# Mutating a nanobody against a Fic family protein

The target is a Fic family protein from Bacteroidota: MITLIQAEKIHNILIDSFGGTKGIRDQGGLMSALSRPFQTFEGSDLYITVIEKAAALIESLINKHPFIDGNKRTGYVLMRLLLLDNGRALFQVSNQPL

The starting nanobody, numbered sequentially along its chain, is: QVQLVETGGGSVQAGDSLTLSCAASERSVASIAVGWYRQVPGKEREPVAALNLIDGRTNYADSVEGRFTISRDNAKNTMYLRMSSLKPEDTAVYYCAAAGFDRGLILGVYWGQGTQVTVSS

Every structure and binding effect here is a computed prediction, not a measurement.

## Mutant 1

How do L to T at position 53 and I to T at position 54 alter the interaction? The predicted interaction is greatly diminished. In the binder's CDR2 loop, L53 grazes target K9 and I13, while I54 rests against Q6 and I10 on the same helix. The mutant cannot be placed reliably, perhaps because two threonines offer too little hydrophobic surface.

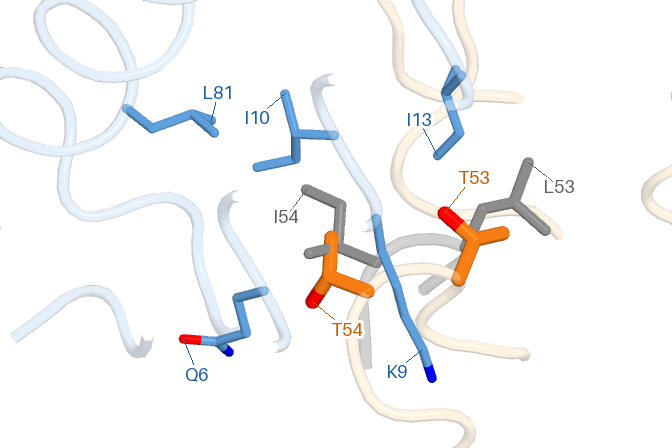
Threonines at 53 and 54 near target Q6, K9, I10 and I13, with old side chains gray, new ones orange and target residues blue. In every panel, a dashed line is a polar contact in that particular model; the discussion ignores those that don't recur across predictions.

## Mutant 2

Would A to P at position 97 strengthen the binder's grip? No, the modelled grip is much weaker. A97, at the base of CDR3, has no lasting target contact, so contacts don't explain why the binding mode becomes uncertain. Proline may distort the backbone supporting the loop.

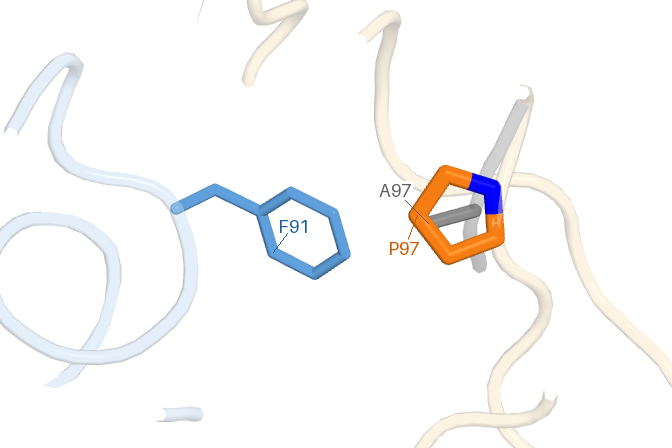
A to P at position 97, overlaid on the earlier pose, with target F91.

## Mutant 3

Does I to L at position 54 bind better or worse than the running best? Worse; predicted binding drops. Isoleucine's fit against target Q6 and I10 gives way to an uncertain pose. Leucine is the same size but branches differently, suggesting that shape matters here.

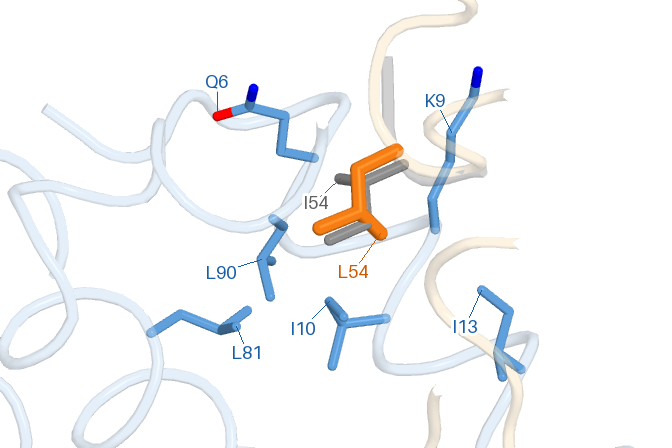
I to L at position 54, with target Q6 and I10.

## Mutant 4

Would L to V at position 53 with I to F at position 54 mature affinity? No, computed affinity erodes sharply, and no dependable pose emerges. Valine may fall short of target K9 and I13, or phenylalanine may crowd Q6 and I10; the effects cannot be separated.

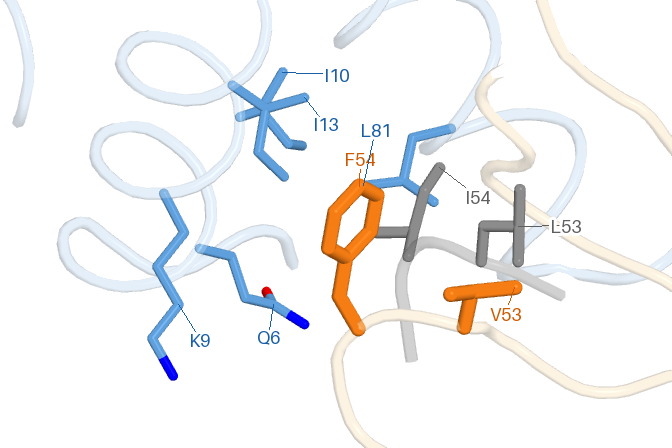
Valine at 53 and phenylalanine at 54, with target Q6, K9, I10 and I13.

## Mutant 5

What does L to I at position 105 do to the interaction? The predicted interaction is diminished. L105 in CDR3 lies against the target's helical R73 and Y76, whereas the mutant has no clear placement. Branching closer to the backbone probably suits this surface less well.

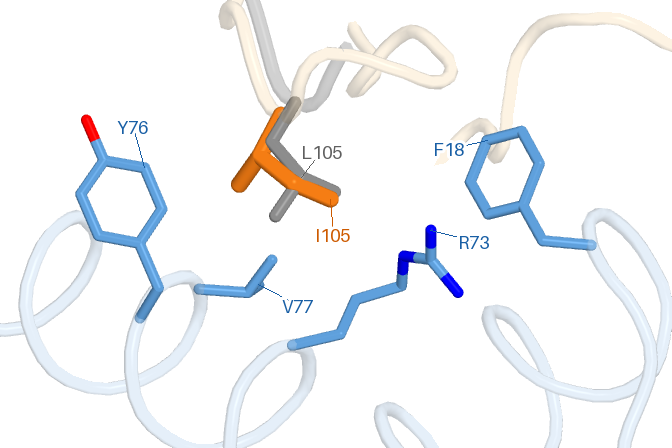
L to I at position 105, with target R73 and Y76.

## Mutant 6

Would V to T at position 109 tighten the grip? Yes, predicted binding strengthens, and this becomes the running best. V109 in CDR3 leans on target L98, while threonine keeps no consistent contact, so contacts don't explain the gain. Swapping a methyl for a hydroxyl may suit a partly exposed position.

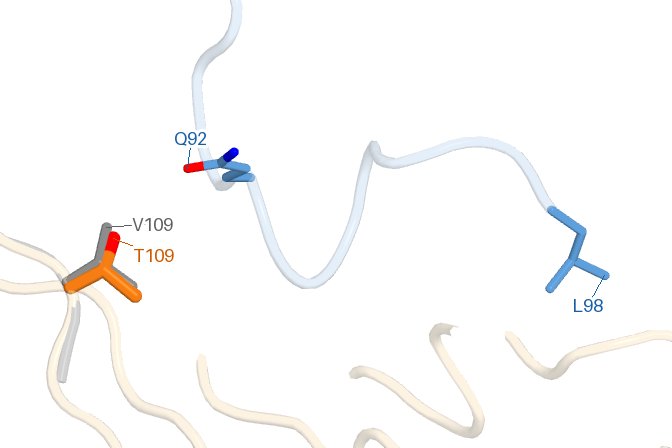
V to T at position 109, with target Q92 and L98.

## Mutant 7

Is I to K at position 54 better or worse than the new running best? Far worse; expected binding falls steeply. I54 now touches target F91 as well as Q6 and I10. Lysine leaves the pose unresolved, plausibly because its charge is unwelcome in this largely hydrophobic spot.

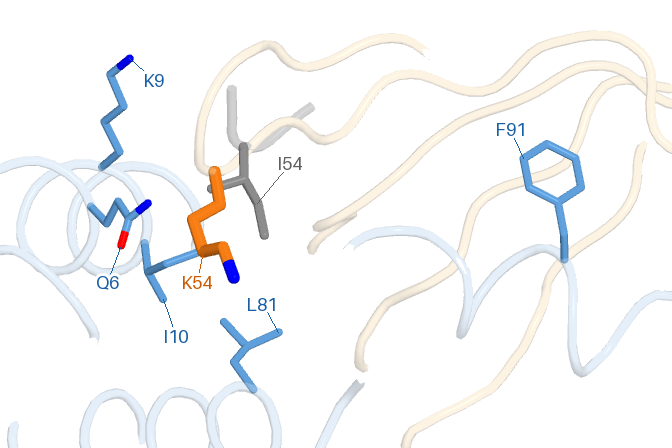
I to K at position 54, with target Q6, K9, I10 and F91.

## Mutant 8

Are A to N at position 50 and L to D at position 53 affinity-maturing? No, predicted affinity erodes badly. In CDR2, A50 brushes target V93, and L53 brushes K9 and I13. No convincing complex forms, and polar groups beside those nonpolar surfaces could be the reason.

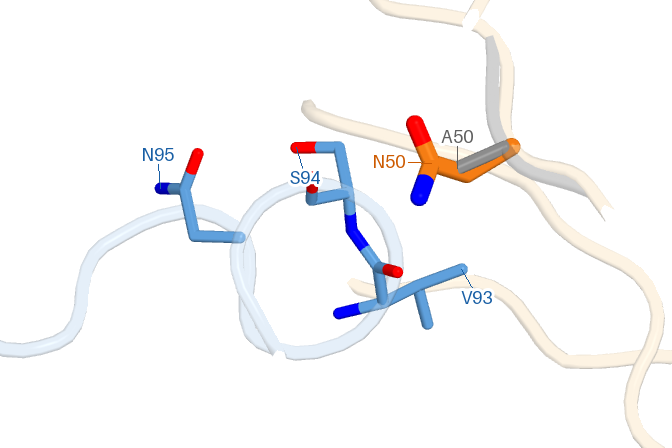
A to N at position 50, overlaid on the earlier pose, with target V93, S94 and N95.

## Mutant 9

How do A to V at position 30 and I to Y at position 54 affect the interaction? The modelled interaction is much diminished. A30 in CDR1 sits against target F18, and I54 against Q6, I10 and F91. Either larger side chain might crowd its site, though the mutant's pose is too uncertain to tell.

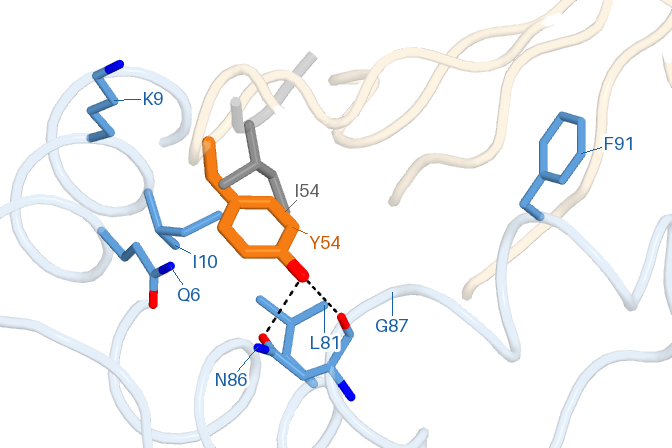
I to Y at position 54, with target Q6, I10 and F91.

## Mutant 10

Would F to Y at position 101 strengthen the grip? No, the predicted grip weakens greatly. F101 in CDR3 nestles against the target's helical V77 and R80, and tyrosine yields no trustworthy pose. Its only addition is a hydroxyl, which may be hard to fit or costly to bury.

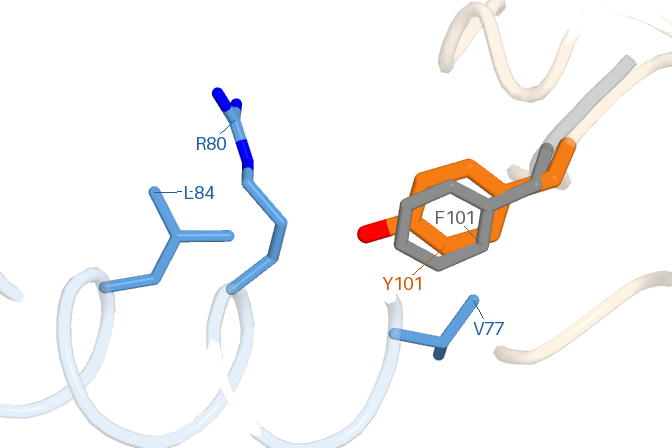
F to Y at position 101, with target V77, R80 and L84.

## Mutant 11

Does D to W at position 102 bind better or worse? Much worse, by prediction. D102 in CDR3 only skims target F18, which hardly explains losing a defined pose. The aspartate may help shape the loop, or tryptophan may simply be too big.

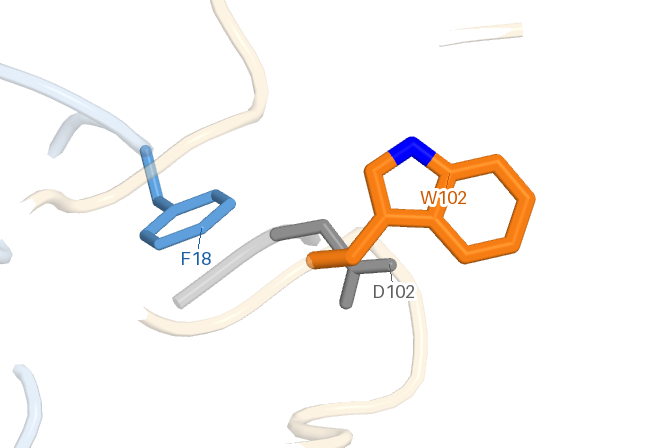
D to W at position 102, with target F18.

## Mutant 12

Would R to T at position 27 plus I to Y at position 54 mature affinity? No, computed affinity falls a long way. R27 in CDR1 lightly touches target D16 and S17, and I54 meets Q6, I10 and F91; the mutant has no settled placement. Tyrosine, shared with mutant 9, is a likely cause but is never tested alone.

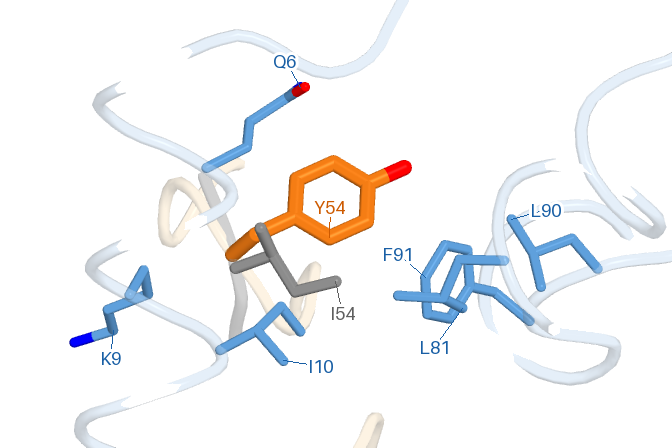
I to Y at position 54, overlaid on the earlier pose, with target Q6, I10 and F91.

## Mutant 13

How does A to R at position 33 alter the interaction? The predicted interaction is enhanced, and the mutation joins T109 in the running best. A33 in CDR1 rests on target F91, whereas arginine reaches lightly to Q92 and L98. The pose shifts, and binder F101 gains contact with target L81, so the benefit may be partly indirect.

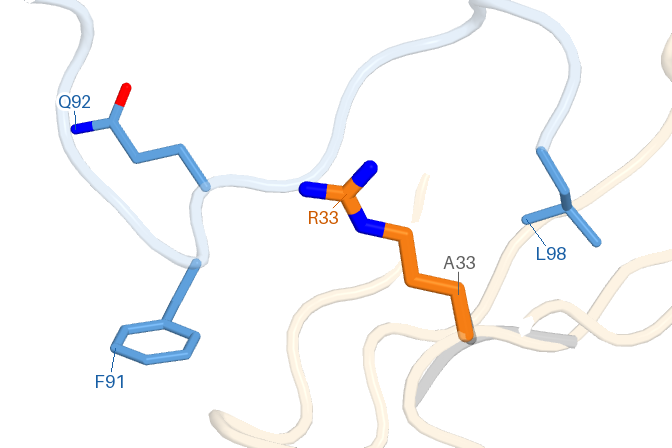
A to R at position 33, with target F91, Q92 and L98.

## Mutant 14

Would A to G at position 99 firm up the grip? No, predicted binding stays roughly where it was, and alanine is kept. This CDR3 position grazes target L98 either way, suggesting that the methyl adds little.

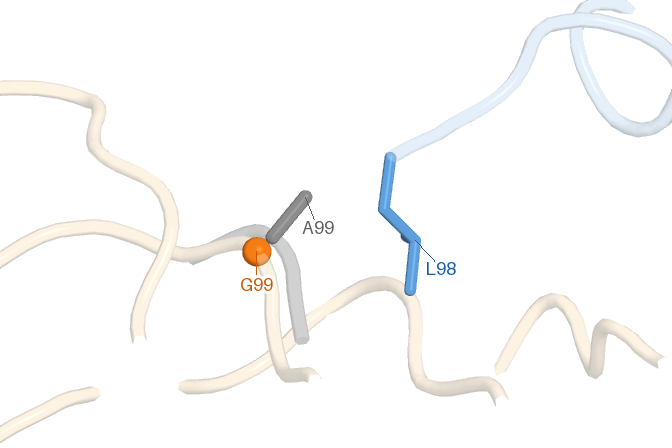
A to G at position 99, with target L98.

## Mutant 15

Is D to N at position 55 better or worse than the running best? Neither; modelled binding is about the same, so aspartate stays. In CDR2, faint contacts with target F91, Q92 and V93 become faint contacts with Q6 and F91. The negative charge appears dispensable.

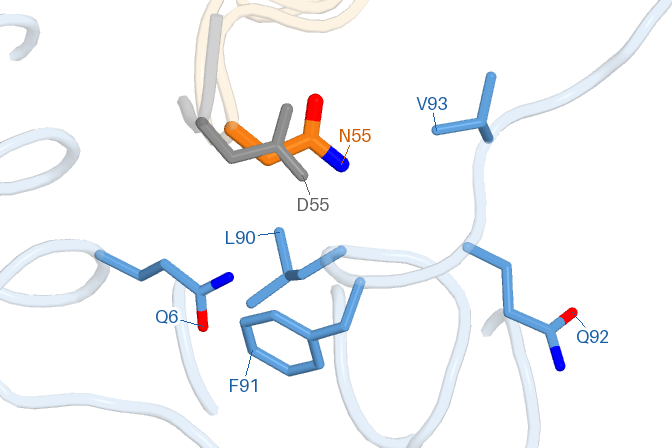
D to N at position 55, with target Q6, F91, Q92 and V93.

## Mutant 16

Do S to I at position 31 and G to N at position 104 mature affinity? Yes, predicted affinity improves, and both enter the running best. Position 31 in CDR1 just brushes target I13 before and after, while 104 in CDR3 holds no stable contact in either form. The contacts don't explain the gain, and neither mutation can take sole credit.

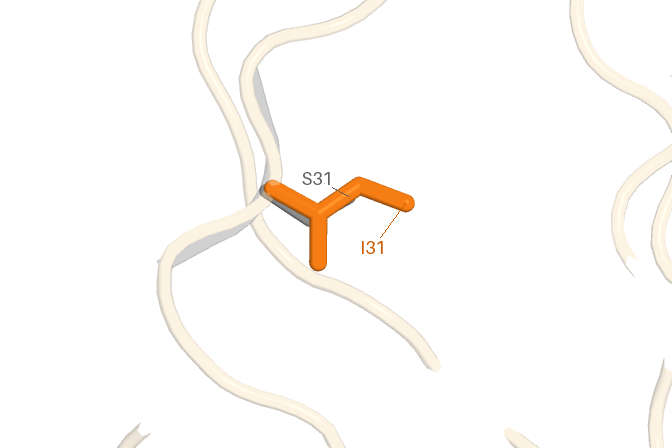
S to I at position 31, with no target residue near enough to draw.

## Mutant 17

What does F to L at position 101 do to the interaction? The predicted interaction is greatly diminished. Phenylalanine spans target V77, R80 and L81, but leucine retains only V77. Binder A30 gains a backbone hydrogen bond to target S17, and binder L105 gains one to R80 plus contact with V77. These apparently cannot replace the broad aromatic ring.

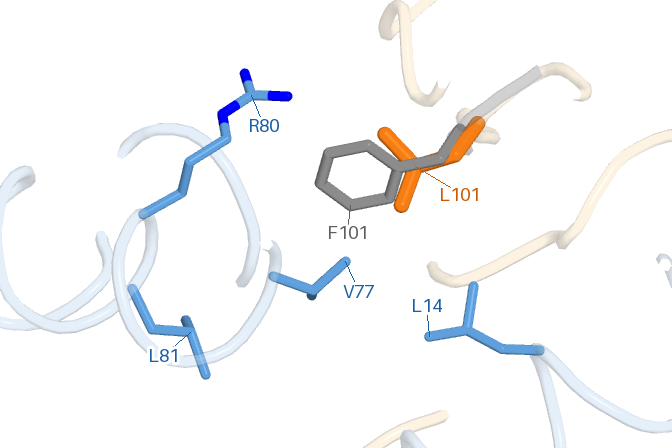
F to L at position 101, with target V77, R80 and L81.

## What this target wants

The best design overall is mutant 16: QVQLVETGGGSVQAGDSLTLSCAASERSVAIIRVGWYRQVPGKEREPVAALNLIDGRTNYADSVEGRFTISRDNAKNTMYLRMSSLKPEDTAVYYCAAAGFDRNLILGTYWGQGTQVTVSS

It carries S to I at position 31, A to R at position 33, G to N at position 104 and V to T at position 109. Its predicted binding is far better than the starting design's, with moderate confidence in the modelled interface.

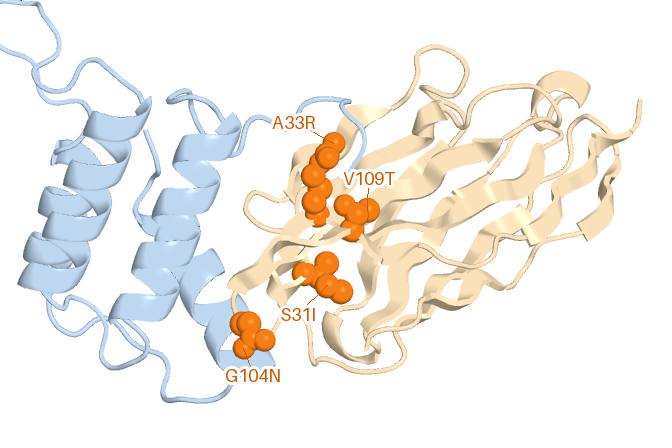
The final complex, with the target pale blue, the binder pale orange and mutated side chains as orange spheres.

The predictions favor precisely shaped hydrophobic side chains against the target's helices. Binder F101 covers target V77, R80 and L81; I54 meets Q6 and I10, plus the loop residue F91; and L105 lies on R73 and Y76. Around them, binder A30 and R103 contact target F18, and V29 makes a backbone hydrogen bond to S17. Along the target's terminal loop, binder D55 meets F91, Y37 meets P97, and R33 and A99 meet L98.

The predicted gains come from outside those three anchors: arginine at 33, threonine at 109, and isoleucine at 31 paired with asparagine at 104. The predictions disfavor even conservative swaps at 54, 101 and 105, along with proline at 97, tryptophan at 102 and the polar pair at 50 and 53.